Fitting an antibody to a DUF600 family protein

How does an antibody grip a surface where oily and charged groups sit side by side? This site, on a DUF600 family protein from Veillonella, combines helices carrying nonpolar, amide and acidic side chains with loops carrying both charges. A binder must cover the nonpolar parts without leaving buried polar groups short of partners. Every structure and outcome here comes from prediction, and none has been measured.

Target: MKNVLKNIFRKTKKEIDSSEVDNTAQEDLLNKESLDVDMEAWHTHTNDLIKQSATVLYQMIDSEDWDVMLLHGVPTEESVDCRFYYINLEGTVYSGQLLSNPGINLDNYIEGTMDMAQCIRALYMHFKSGKMQTPSSITITVTNEGKVEVNLGYDEGISDTNSYFEAYEINKFTHLIK

Starting antibody Fv: VH: QVQLQQSGAELVRPGTSVKISCKASGYRFTKYFMGWVKQRPGHGLEWIGDIDPDDGDTNYNEKFKGKATLTADTSSSTAYMQLSSLTSEDSAVYFCATQKYLGIYWGQGTTLTVSS VL: DIQMTQSSSSFSVSLGDRTTITCKASEDIGSDLAWFQQKPGNAPRLLISGASNLRTGVPSRFSGSGSGKDYTLSITSLQTEDVATYYCQQLSSDPFTFGGGTKLEIK

Structure prediction before any mutation:
């Protein structure tokens, strides 16, 4: 089971559902006269970036006992802050920020977190280059069936990252072990 | 730190086979694909294929199907590439490489000389 | 297969100058592009991942840019240790093809 997801992410784009990104509706809201992007190529690139993000997220978790993995990023023009989480088969939610949690991959953890942030930044810049409304948050969700979903948030700017994530975690999860 | 240690240089005759090894350390061998790359003077770098060490699943560049066979031994954390029916076109430096997150880590290379 | 084209096979550049090396993909590769430096007798060294992500330990005079099909590696204030061959590689779709390489020399 665990290595099927590596092959799926690597070999096929069909299991990444970029329609959840709502990029087609965002395109209609952008200035159509200034748009010179090949939309088929743009959607292909979106799916490639989502696949890359899902692969890096998958590599941060070192457990066979997982149902859902989640990467939540908060990009700005100057920085990206992100956190990741997974839900085990019993419904327990673990924060990737607490290194003592089971199933957190400690191999080059710092490098992995930097590369997760880079994945979120790449998505942010890609949406910006397509002249879409830029998201304030990007969420990558991976299921143990190999489905990858992307959700965009459009919140007002937050002055304090820790307060933002505390509120996000309370709203998103019932019992987060952090 | 990721380390990939390859077997030593080979001098072999045409029509034979050779098996090049790549021993991994400093990371979890089974979690990441191991790739192989060929470098000939004047031909740059060519991706040969890769292997998932956990289940032995392989992906080959069509140009190397039938030429290269990739295997892995999880008990020794060692990946292998066998090259068969050797010709002078197979004379090259061969690298193993692994991608971990966005990082790419290379072995030191193995020089193969096919000479009659 | 995605072809990766580096339009110049070699450059001669003065010490301290800026140099730009280009790489063009035959298809959109989603910024899933790596830049490598290789000196004779050595393995390639990863400089840039994801088109623009400078790897730890690589001097800040290196930078990467581009999207879609067109990518650029820039080296400012060229140093003698930058004499090498530079390769791009797309990691979007197998076979994961490389550019033909660009050899950088100091005149």
């Amino acid at each position: 089971m665990k290595n099927v997801l590596k092959n799926i992410f690597r070999k096929t784009k069909k299991e990444i559902d970029s329609s959840e990104v709502d990029n087609t509706a965002q395109e209609d809201l952008l200035n159509k006269e200034s748009l010179d992007v090949d939309m088929e190529a743009w959607h292909t690139h979106t799916n490639d970036l989502i696949k890359q993000s899902a692969t890096v997220l998958y590599q941060m978790i070192d457990s066979e006992d997982w149902d859902v993995m989640l990467l939540h990023g908060v990009p700005t023009e100057e920085s990206v802050d992100c956190r990741f989480y997974y839900i085990n088969l019993e419904g327990t939610v673990y924060s990737g920020q607490l290194l003592s949690n089971p199933g957190i991959n400690l191999d080059n953890y710092i490098e992995g977190t930097m590369d997760m942030a880079q994945c979120i930044r790449a998505l942010y810049m890609h949406f910006k280059s397509g002249k879409m409304q830029t998201p304030s948050s990007i969420t990558i969700t991976v299921t143990n069936e190999g489905k990858v979903e992307v959700n965009l948030g459009y919140d007002e700017g937050i002055s304090d990252t820790n307060s933002y994530f505390e509120a996000y975690e309370i709203n998103k999860f019932t019992h987060l072990i952090k | 730190q990721v380390q990939l240690q390859q077997s030593g240089a080979e001098l072999v005759r045409p029509g034979t086979s050779v098996k090049i090894s790549c021993k991994a350390s400093g990371y979890r061998f089974t979690k990441y694909f191991m790739g192989w790359v060929k470098q000939r003077p004047g031909h740059g770098l060519e991706w040969i294929g890769d292997i998932d060490p956990d289940d032995g699943d392989t992906n080959y560049n069509e140009k190397f199907k039938g030429k290269a066979t990739l295997t892995a031994d999880t008990s020794s954390s060692t990946a292998y590439m066998q090259l068969s029916s050797l010709t002078s076109e197979d004379s090259a430096v061969y690298f193993c490489a692994t991608q971990k997150y966005l990082g790419i880590y290379w072995g030191q290379g193995t020089t193969l000389t096919v000479s009659s | 297969d995605i072809q990766m084209t580096q339009s110049s096979s070699s450059f001669s550049v003065s010490l301290g100058d800026r140099t730009t090396i280009t790489c063009k993909a035959s298809e959109d590769i989603g910024s899933d592009l790596a830049w490598f430096q290789q000196k004779p007798g050595n393995a390639p060294r990863l400089l840039i991942s994801g088109a623009s992500n400078l790897r730890t330990g690589v001097p800040s005079r290196f930078s990467g840019s581009g999207s879609g099909k067109d990518y650029t590696l820039s080296i400012t204030s060229l140093q003698t240790e930058d004499v090498a061959t530079y390769y791009c590689q797309q990691l979007s779709s197998d076979p994961f093809t490389f550019g033909g390489g660009t050899k950088l020399e100091i005149k």

Numbering runs sequentially along each chain. Antibody residues are marked VH or VL, and unmarked residues belong to the target. Each variant is built on the best design so far and compared with it.

Q: VH K100, in CDR-H3, rests against D107 and N108 and hydrogen bonds to N108. What does VH K100L do?

A: The variant ranks far lower, with no reliable binding pose. Leucine has neither the charge nor the hydrogen bond donor that probably suits lysine to this polar, acidic spot.

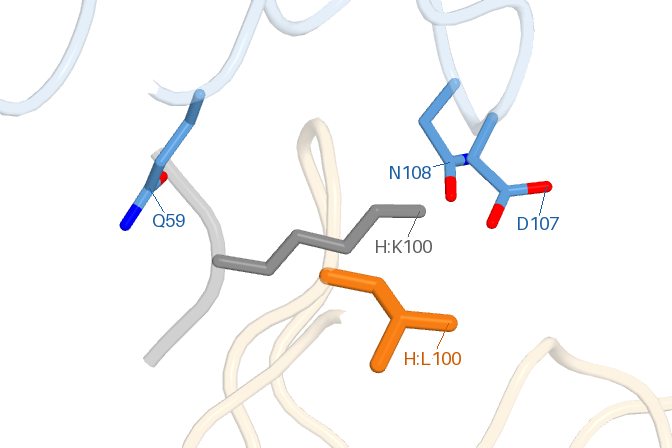
VH K100L overlaid near target Q59, D107 and N108, with the old side chain gray, the new one orange and target residues blue. Throughout, dashed lines are the polar contacts of just the one model drawn; the text goes by what most predictions agree on, which may be fewer bonds.

Q: VH Y101 lies against V56, Q59, M60, N108, G112 and D115, and hydrogen bonds to Q59, N105 and the D107 backbone. VH G103 grazes E111 and D115. How does VH Y101W + G103F fare?

A: Predicted binding is much weaker, and the model cannot place the antibody with confidence. Two larger rings may overcrowd the loop, though either mutation could be responsible.

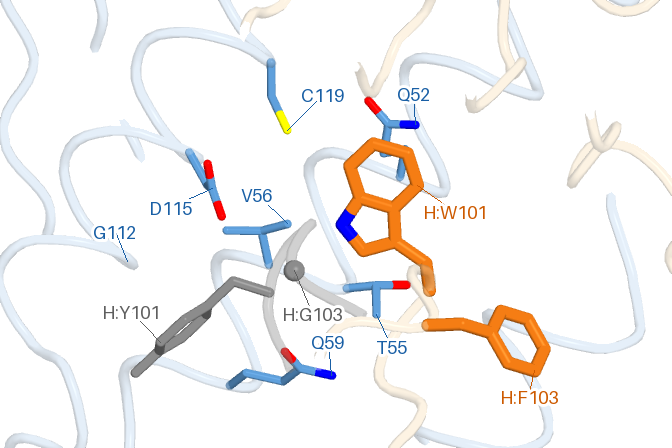
VH Y101W + G103F overlaid near target V56, Q59, G112 and D115.

Q: In CDR-H1, VH K31 leans on Q59 and hydrogen bonds to the I61 backbone. What follows from VH K31N?

A: It is far inferior by the score and yields no dependable pose. Asparagine can donate a hydrogen bond, but may be too short to reach that backbone.

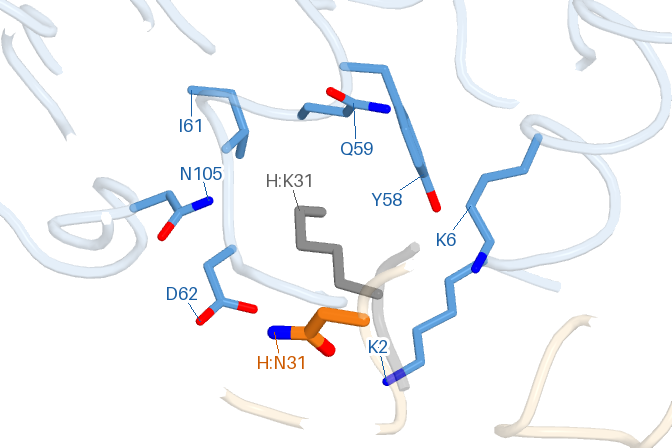
VH K31N overlaid near target Q59, I61 and D62.

Q: VH Y105, at the end of CDR-H3, hydrogen bonds to E111. What about VH Y105H?

A: It ranks about level and is not kept. Histidine only brushes E111, while VH Y101 gains contact with that residue. The original hydrogen bond seems to contribute little.

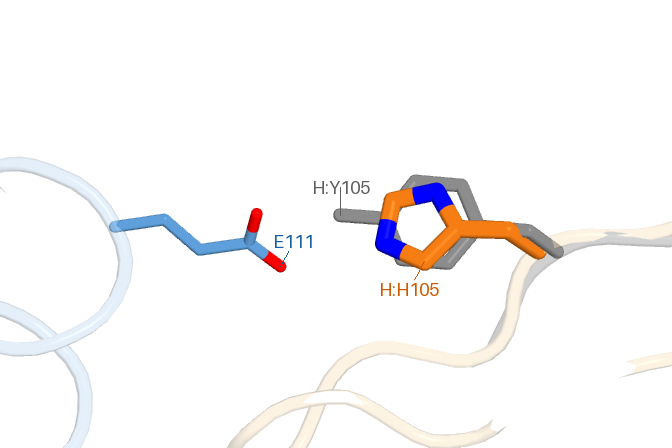
VH Y105H beside target E111.

Q: VL T56 in CDR-L2 just reaches M114, and VL S92 in CDR-L3 skims K13 and D48. What comes of VL T56I + S92W?

A: The pair ranks much lower, and its placement is uncertain. Such faint original contacts do not explain the drop, and the two mutations cannot be judged separately.

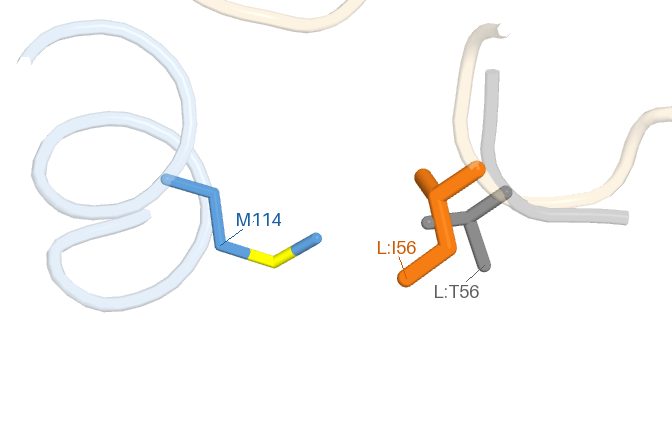
VL T56I overlaid near target M114.

Q: VH Y32 sits against Q59 and hydrogen bonds to N105, while VL N53 in CDR-L2 rests on Q118. How does VH Y32F + VL N53L compare?

A: Predicted binding is far weaker, without a trustworthy pose. Losing the tyrosine hydroxyl could cost the bond to N105, but the leucine may also fit poorly.

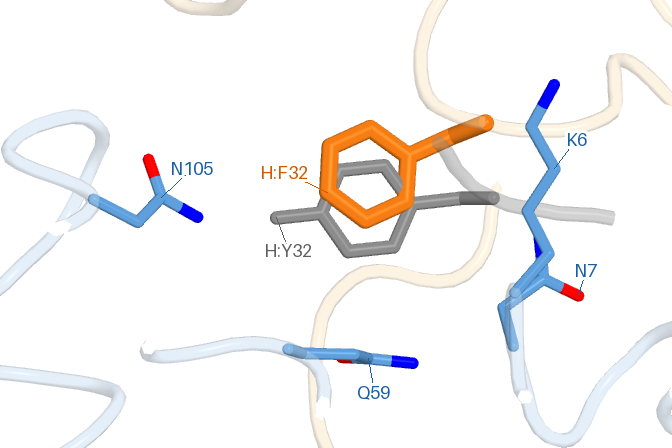
VH Y32F with target Q59 and N105.

Q: VH D57 in CDR-H2 forms a salt bridge with K11, and VH Y101 holds its place among V56, Q59 and M60. What happens with VH D57E + Y101K?

A: The variant is greatly inferior by the score, and no convincing complex emerges. Glutamate preserves the charge, whereas lysine replaces a well-surrounded ring with a flexible cation. That makes lysine the likelier cause, although it is not tested alone.

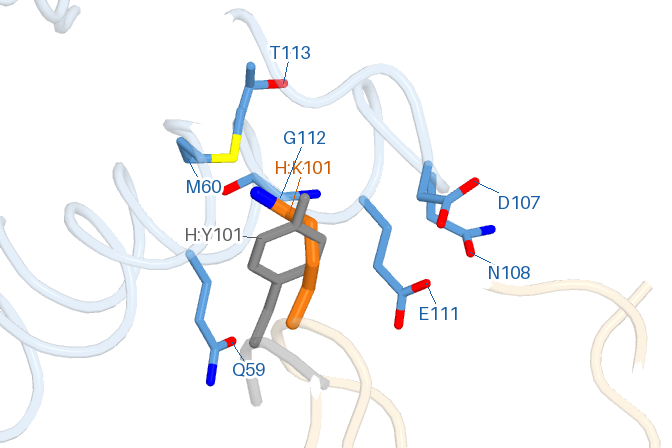
VH Y101K overlaid near target Q59, M60, N108 and G112.

Q: VH G103 makes only glancing contact with E111 and D115. What is the effect of VH G103E?

A: It ranks far lower, with the pose in doubt. Glutamate would bring negative charge close to two acids. The loop may also need glycine's small size or flexibility, which would fit the earlier phenylalanine variant too.

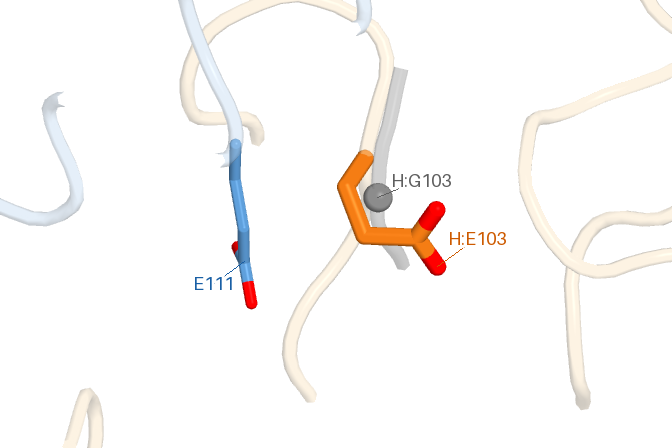
VH G103E with target E111.

Q: VH L102 nestles against Q52, V56, D115 and Q118, and its backbone hydrogen bonds to D115. How does VH L102R do?

A: Predicted binding is much weaker, and the antibody finds no clear placement. Despite the nearby acid, this space probably suits a compact nonpolar group better than a long charged one.

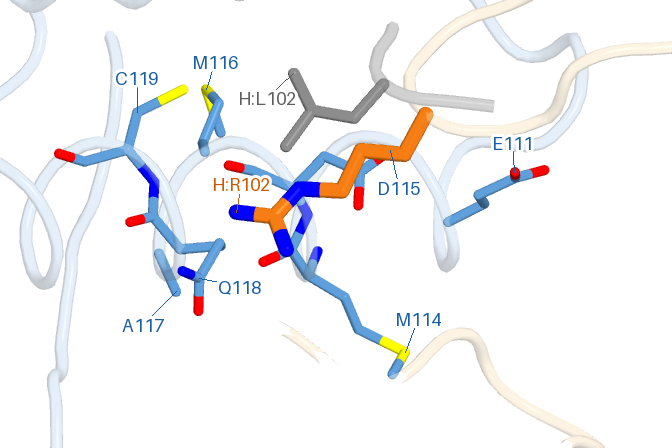
VH L102R overlaid near target D115, Q118 and C119.

Q: VH Y27 in CDR-H1 scarcely meets D107, while VH L102 lies between Q52, V56, D115 and Q118. Where does VH Y27L + L102V land?

A: It ranks far below the best design so far, lacking a credible pose. Valine may be too short to fill leucine's space, though the CDR-H1 mutation could contribute.

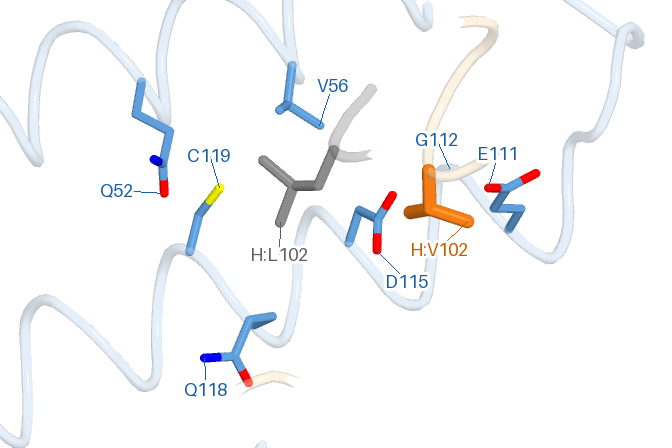
VH L102V overlaid near target Q52, V56, D115 and Q118.

Q: VL N53 contacts Q118, and VL F96 in CDR-L3 lies against R10. What results from VL N53V + F96N?

A: The variant ranks higher, and both mutations are carried forward. Valine still rests on Q118, while the new asparagine has no lasting target contact. Elsewhere, VH R28 gains a hydrogen bond to N105, VH K31 a salt bridge to D62, and VH Y32 contact with D107. VH K31 and VH Y32 stop packing against Q59, and VH K100 loses its bond to N108. The gain may reflect this resettling, and neither mutation can claim it alone.

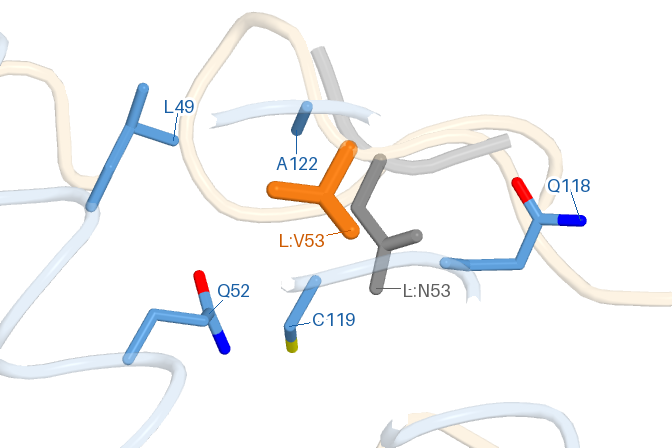
VL N53V overlaid near target Q52, Q118 and C119.

Q: VH R28 in CDR-H1 now forms salt bridges with D62 and D107 and hydrogen bonds to N105. What does VH R28N change?

A: Predicted binding becomes far weaker. Asparagine retains only a backbone hydrogen bond to D107. VH K100 gains a bond to the D107 backbone, while VH Y32 loses its packing there. A long positive side chain appears important between these acidic loops.

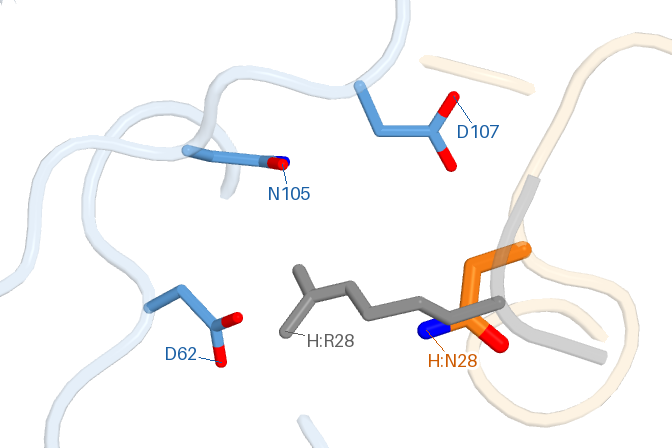
VH R28N with target D62, N105 and D107.

Q: VH L102 currently lies against Q52, V56 and D115. What happens with VH L102F?

A: The variant is much inferior by the score, with no well-defined pose. Together with the arginine and valine variants, this suggests that leucine's shape matters and nonpolar character alone is insufficient.

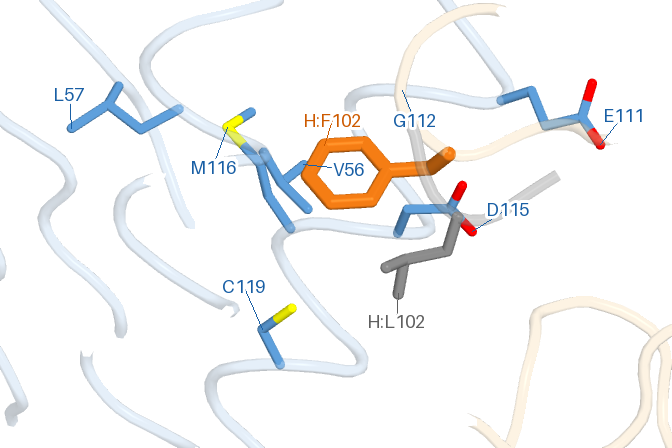
VH L102F overlaid near target V56, D115 and C119.

Q: VH Y27 still has just a faint contact with D107. How does VH Y27R fare?

A: It is superior by the score and becomes the best design so far. Arginine itself only grazes D107. VH K31 now packs against Y58 and bonds to its backbone, and VH Y32 returns to Q59. Meanwhile VH R28 loses its N105 bond and D107 salt bridge, and VH K31 its D62 salt bridge. Added positive charge near the acidic loops, or a shift in CDR-H1, may help, but no direct contact explains the gain.

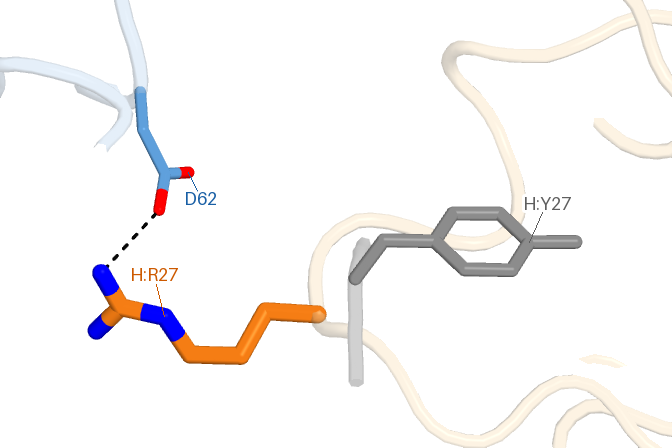
VH Y27R overlaid with target D62.

Q: VH Y105 now lightly touches N108 and E111. What does VH Y105E bring?

A: It ranks lower. Glutamate keeps only a slight contact with N108. Since histidine was tolerated earlier, repulsion from E111 or loss of a ring could be the reason.

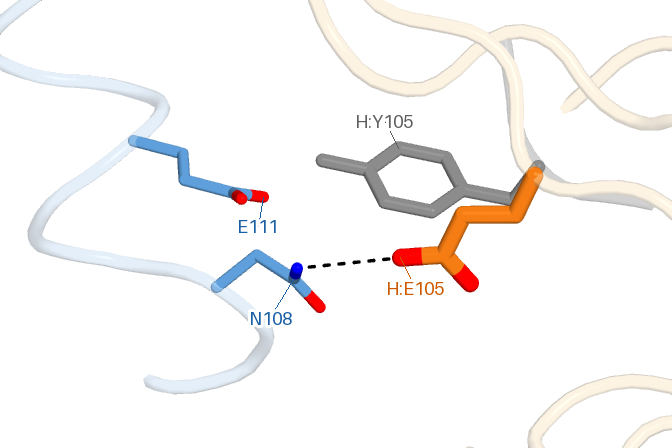
VH Y105E with target N108 and E111.

Q: VH Y101 retains its broad packing and its bonds to Q59, N105 and the D107 backbone. What is the outcome of VH Y101F?

A: Predicted binding is weaker. Phenylalanine keeps the packing and the backbone bond to Q59, and adds contact with E111, but the bonds to N105 and D107 disappear. The ring apparently provides the fit, and the hydroxyl adds polar anchoring.

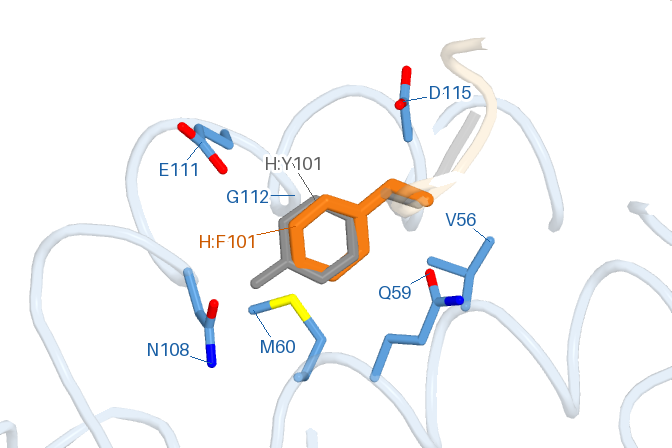
VH Y101F among target V56, Q59, M60, N108, G112 and D115.

The best design overall carries VH Y27R + VL N53V + VL F96N. It ranks far above the start, and its interface is predicted with confidence.

Final design: VH: QVQLQQSGAELVRPGTSVKISCKASGRRFTKYFMGWVKQRPGHGLEWIGDIDPDDGDTNYNEKFKGKATLTADTSSSTAYMQLSSLTSEDSAVYFCATQKYLGIYWGQGTTLTVSS VL: DIQMTQSSSSFSVSLGDRTTITCKASEDIGSDLAWFQQKPGNAPRLLISGASVLRTGVPSRFSGSGSGKDYTLSITSLQTEDVATYYCQQLSSDPNTFGGGTKLEIK

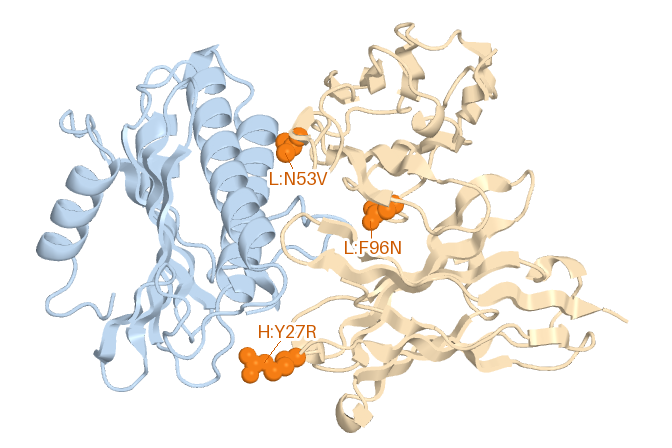
The final complex, with the target pale blue, the antibody pale orange and side chains that differ from the start as orange spheres.

What does this target want? The predictions favor a CDR-H3 core with tyrosine at VH 101, bringing both ring and hydroxyl, and leucine at VH 102 against V56 and D115. Lysine at VH 100 and glycine at VH 103 are best retained. In CDR-H1 they favor long positive side chains: arginine at VH 27, arginine at VH 28 facing D62, and lysine at VH 31 reaching the Y58 and I61 backbones. VH Y32 supplies a bond to N105.

Around this core, the final model matches opposite charges, with VH D50 and VH D57 meeting R10 and VL R55 meeting D115. Valine at VL 53 and asparagine at VL 96 are supported only as a pair. The predictions argue against resizing the CDR-H3 core, removing its tyrosine hydroxyl, trading the positive residues at VH 28, 31 and 100 for shorter neutral ones, or placing acids near E111 and D115.